Student: How does a nanobody grip an exposed strand and a neighbouring loop, where backbone groups and charged side chains can just as well bond with water? That is the problem on this PD-(D/E)XK endonuclease-like domain-containing protein.

The target is: MKRIVLSPSSLSLFLECPRCFWLQVVKGVRRPASVFPSLPSGMDKILKEHFDRHRRENTHPEELHNLKGRLFQDIERLKVWRNPSRGLRFEDPETGIILMGAIDDLFITEDGLYAPIDFKTRGFPVKENTANSSQNQMDIYTFLLEKNGLNPARFAILLYYHPIMVNSFCNVEFHAETVKIPTNPKNAESVFYKAIEVIRGEIPERSKNCEFCNWSLKTSIERLEI

The starting nanobody is: QVQLQESGGGLVQAGGSLRLSCAASGNVPIINVMGWYRQAPGKERELVASIGDSDRTYYADSVKGRFTISRDNAKNTVYLQMNSLKPEDTAVYYCAASSHVSAGFFGMLRGGMSYWGQGTQVTVSS

Tutor: Each contact has to repay the water it displaces. All structures and effects here are computed, and none is confirmed by experiment. Numbering is sequential along each chain, and each design is compared with the parent, the best so far.

Student: What about G to N at position 52 and D to G at 53 in CDR2, with F to L at 105 in CDR3?

Tutor: The predicted effect is strongly negative. In the parent, binder G52 grazes target N66, and binder D53 hydrogen-bonds to it backbone to backbone. The design has no reliable pose, so I cannot single out a cause.

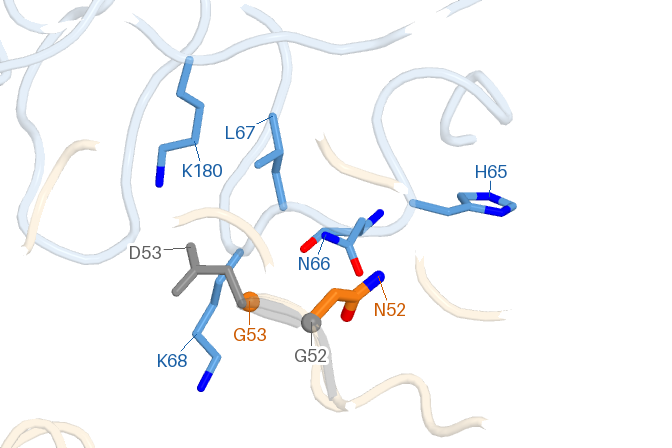
D to G at 53 and G to N at 52 are overlaid on the parent's pose near target N66 and K68, with old side chains gray, new ones orange and target residues blue. Throughout, dashed lines are the polar contacts of just the one model drawn; the text counts only contacts that most of the models share.

Student: And N to I at position 32 in CDR1, G to F at 52 and A to P at 103?

Tutor: That is a far poorer predicted binder, with no dependable placement. Binder N32 hydrogen-bonds to target N66 and T178, and binder A103 pairs with the backbone of target A176. Proline lacks an amide hydrogen and might break that pairing, but any of the changes could be responsible.

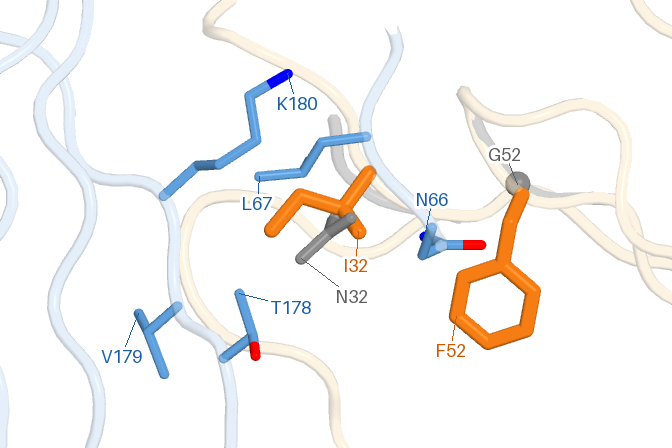
N to I at 32 and G to F at 52 are overlaid on the parent's pose near target N66 and T178.

Student: D to Y at position 53 alone?

Tutor: It has a large negative predicted effect. The parent's backbone bond to target N66 gives way to an uncertain pose, perhaps because the ring is too bulky beside that loop.

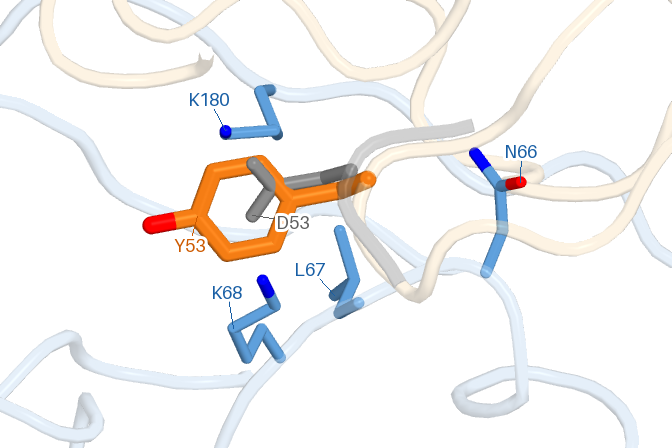
D to Y at 53 is overlaid on the parent's pose near target N66, L67 and K68.

Student: P to D at position 29?

Tutor: The predicted effect is positive, and this becomes the parent. Both residues lie against target R154 and bond through their backbone to target K180. The contacts are unchanged, though a negative charge plausibly suits the nearby arginine.

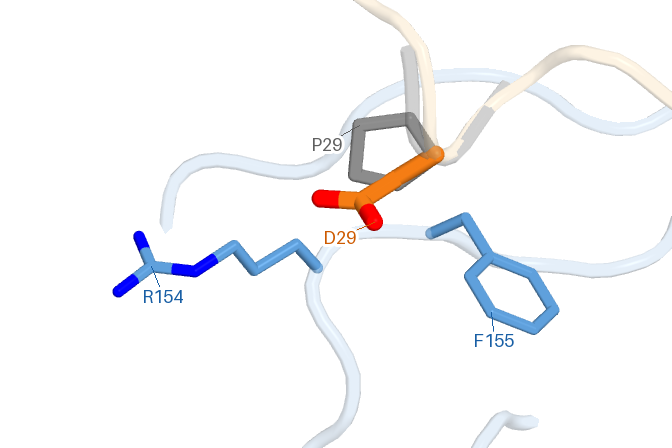
P to D at 29 is shown with target R154 and F155.

Student: In CDR3, S to Y at position 99, V to H at 101 and G to N at 112?

Tutor: A much poorer predicted binder results, and its pose is unresolved. Binder S99 and V101 pair with the target strand's backbone at K180 and T178. Larger side chains may obstruct that close approach.

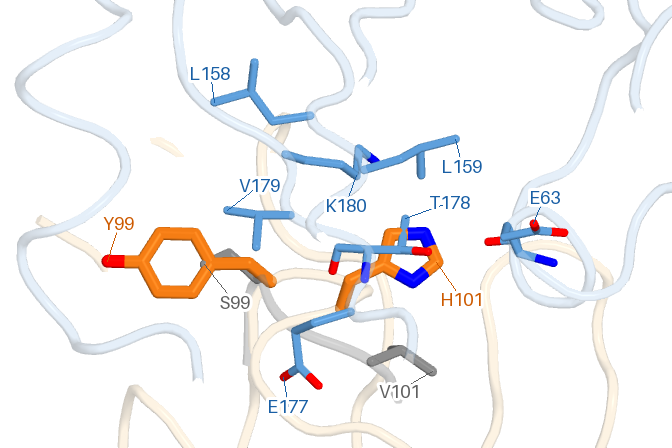
V to H at 101 and S to Y at 99 are overlaid on the parent's pose near target T178 and K180.

Student: N to D at position 32?

Tutor: The predicted effect is sharply negative. In this parent, binder N32 rests against target K180, yet aspartate yields no trustworthy pose. Stripping water from a carboxylate may cost more than the lysine repays.

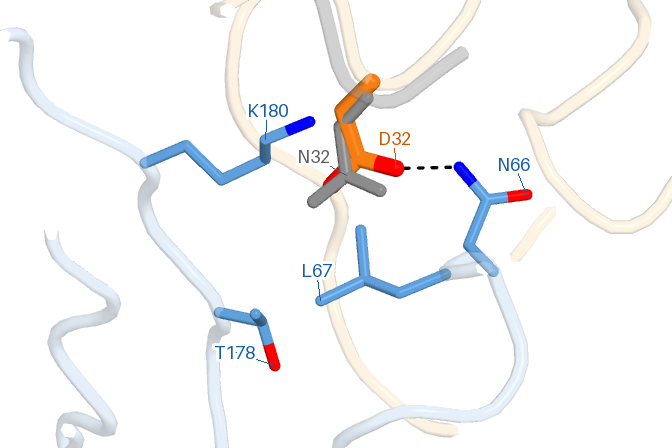
N to D at 32 is shown with target N66, T178 and K180.

Student: D to G at position 53 by itself?

Tutor: It is a poorer predicted binder. Glycine keeps the backbone bond to target N66 but loses aspartate's hydrogen bond to the backbone of target K68. Binder S54 also loses contact with target L67, suggesting that the side chain at 53 helps seat CDR2.

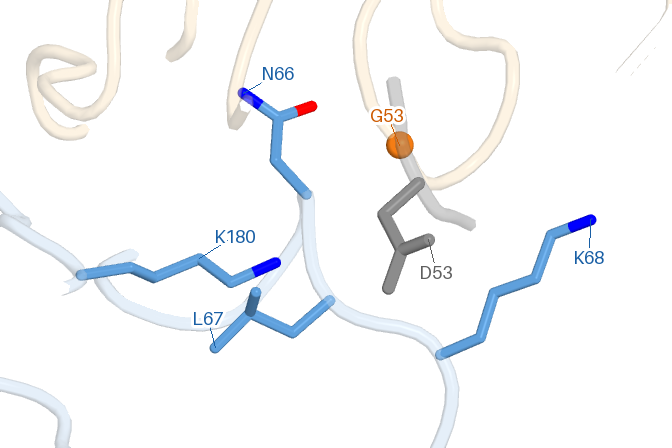
D to G at 53 is shown with target N66, L67 and K68.

Student: F to V at position 105?

Tutor: The predicted effect is about neutral, so the parent stays. The ring's contact with target H175 disappears, which suggests it contributes little.

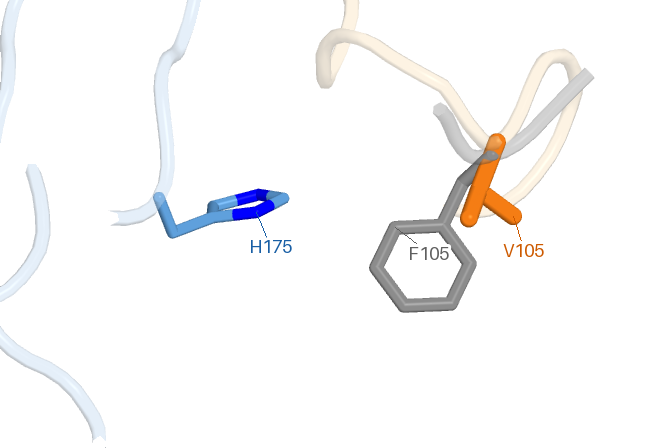
F to V at 105 is shown with target H175.

Student: G to L at position 112?

Tutor: Predicted binding is essentially unchanged, and glycine stays. It has no consistent target contact, and leucine only brushes target V126 and E177, probably burying too little surface to matter.

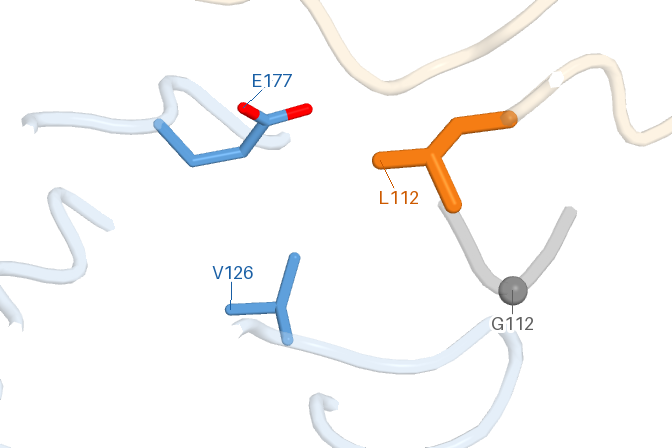
G to L at 112 is shown near target V126 and E177, with the parent overlaid on the new pose.

Student: S to N at position 99?

Tutor: This is a better predicted binder and the new parent. The backbone pairing with target K180 remains, and the asparagine side chain adds a hydrogen bond to that residue's backbone. Its amide apparently reaches where serine's shorter side chain does not.

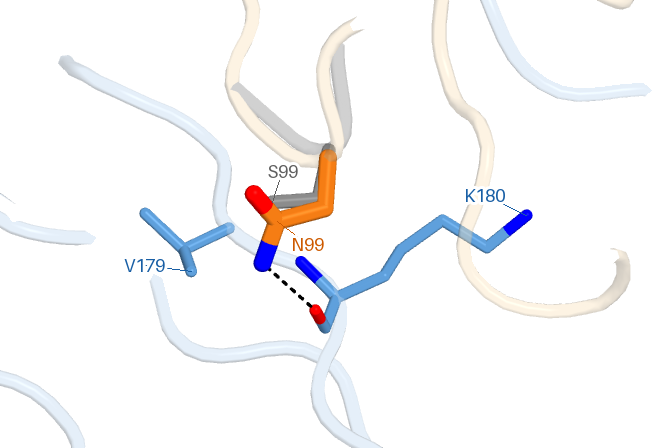
S to N at 99 is shown with target V179 and K180.

Student: N to Q at position 32, G to Q at 52 and H to L at 100?

Tutor: Together their predicted effect is negative. Binder Q32 hydrogen-bonds to target N66 and T178, binder Q52 meets target N66, and leucine keeps histidine's contacts with target V126 and V179. However, binder I31, D53 and S54 lose hydrogen bonds to target K180, N66 and H65, respectively. The longer glutamines may displace their neighbours.

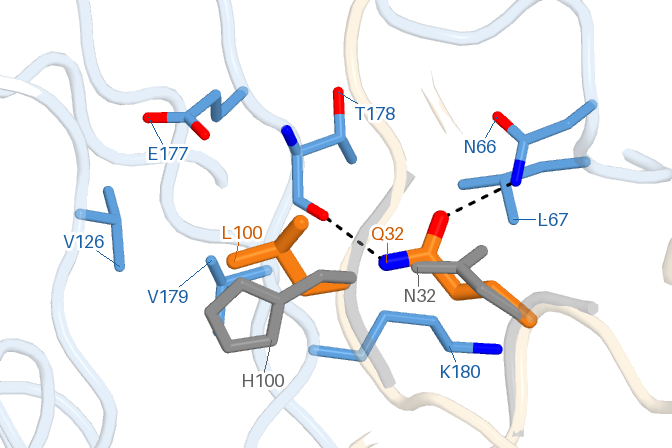
N to Q at 32 and H to L at 100 are shown with target N66, V126, T178 and V179.

Student: I to T at position 31, S to Y at 54 and F to R at 105?

Tutor: The design is a far poorer predicted binder and cannot be placed reliably. Binder S54 nestles against target H65, N66 and L67, where tyrosine may not fit. Binder I31 bonds through its backbone to target K180, while binder F105 has no stable partner here. Their shares of the loss are unknown.

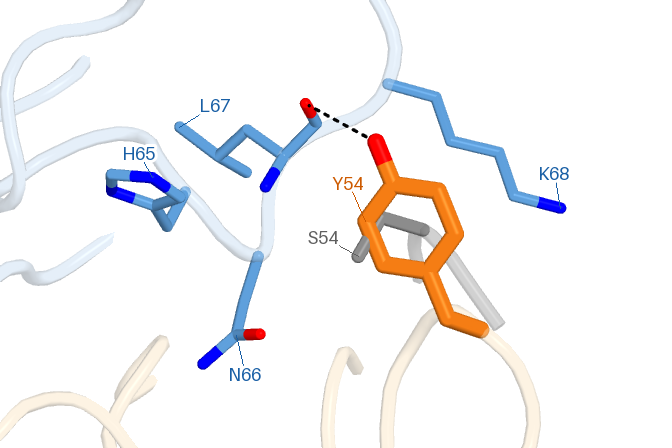
S to Y at 54 is shown with target H65, N66 and L67.

Student: S to F at position 102, A to G at 103 and F to Q at 105?

Tutor: The predicted effect is negative. Serine's hydrogen bonds to target H175 and E177 vanish, as does alanine's backbone pairing with target A176. Binder F102 settles against target E62, E63 and A176, while binder G103 and Q105 bond to target H175. The pose shifts and CDR1 loses contacts with target N66 and K180, which may outweigh the gains.

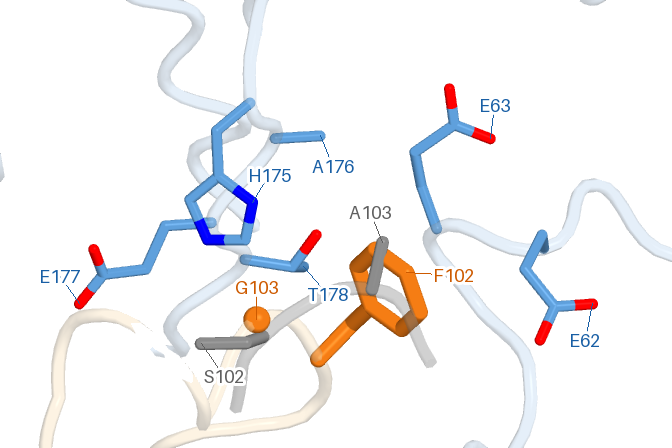
S to F at 102 and A to G at 103 are shown with target E62, H175 and A176.

Student: V to I at position 101?

Tutor: Isoleucine makes a poorer predicted binder. It keeps valine's contact with target N66 and backbone bond to target T178, and adds packing against that threonine. These contacts do not explain the loss.

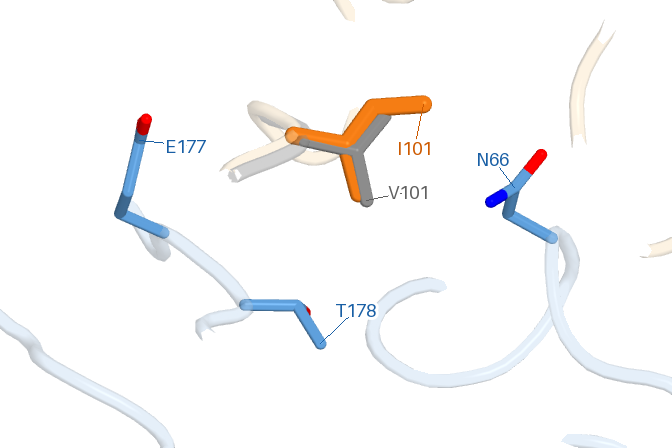
V to I at 101 is shown with target N66, E177 and T178.

Student: N to Q at position 99, V to R at 101 and G to N at 104?

Tutor: Their predicted effect is strongly negative, leaving no credible pose. The parent's residues hydrogen-bond to target K180, T178 and E62, respectively. Every replacement is larger, so crowding is a possible cause.

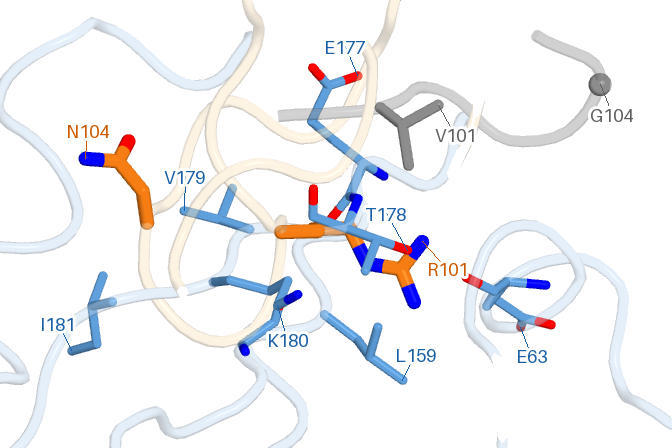
V to R at 101 and G to N at 104 are overlaid on the parent's pose near target E63 and T178.

Student: N to I at position 32, G to A at 52 and D to E at 53?

Tutor: The predicted effect is positive, and all three carry forward. Binder I32 gives up a backbone bond to target N66 but lies against target L67, T178 and K180, whose carbon atoms suit a nonpolar partner. Binder A52 meets target N66 more fully than glycine. Binder E53 keeps its backbone pairing, bonds to the backbone of target K68 and forms a salt bridge with target K180.

Elsewhere, binder R56 gains a bond to target N66, while binder I31 and H100 lose contacts with target K180 and V126. No change earns the credit alone. Isoleucine at 32 also appears in a far poorer predicted binder, so its companions matter.

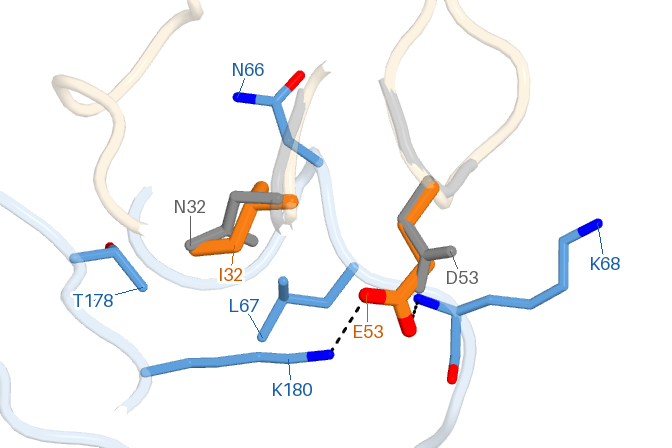
N to I at 32 and D to E at 53 are shown with target L67, K68, T178 and K180.

Student: What does V to I at position 101 do in this parent?

Tutor: It has no appreciable predicted effect, so valine stays. Both residues touch target N66 and pair with the backbone of target T178. The contacts do not reveal why the earlier penalty disappears.

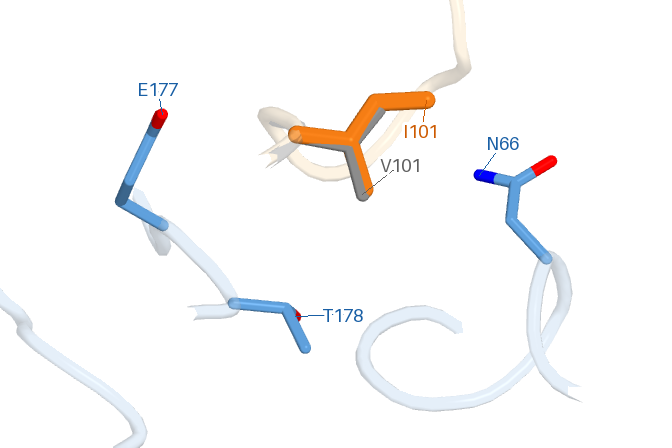
V to I at 101 is shown beside target N66, E177 and T178.

Student: Which design is best overall?

Tutor: The one carrying D29, I32, A52, E53 and N99. It is a far better predicted binder than the start, with a confidently modelled interface.

Its sequence is: QVQLQESGGGLVQAGGSLRLSCAASGNVDIIIVMGWYRQAPGKERELVASIAESDRTYYADSVKGRFTISRDNAKNTVYLQMNSLKPEDTAVYYCAASNHVSAGFFGMLRGGMSYWGQGTQVTVSS

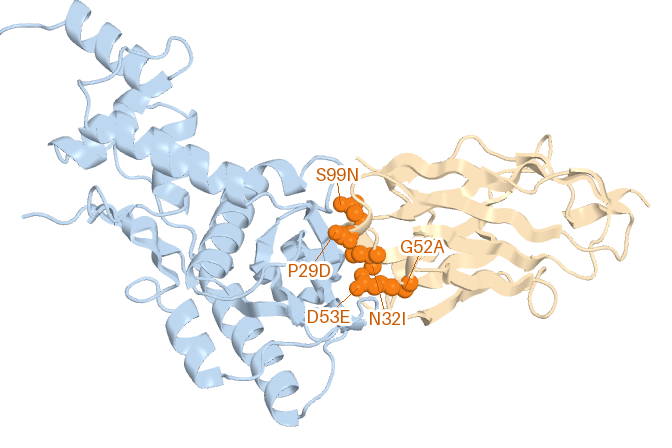
The whole complex shows the target in pale blue and the binder in pale orange, with side chains that differ from the start as orange spheres.

Student: So what does this target want from a binder?

Tutor: The predictions favor backbone pairing supported by closely fitting side chains. Binder N99, V101 and A103 follow the target strand at K180, T178 and A176, with a short amide at 99 and compact nonpolar groups at the other two. Binder S102 adds hydrogen bonds to target H175 and E177.

At the target loop around N66, they favor the binder's nonpolar I32, small A52 and acidic E53 as a set, alongside small S54. Acids at binder positions 29, 53 and 55 complement target R154, K180 and K68.

The changes tried alone at binder positions 105 and 112 offer little. The predictions argue against aspartate at 32, glycine or tyrosine at 53 and, less certainly because those changes come in groups, bulky residues at 52, 54, 99, 101 and 102.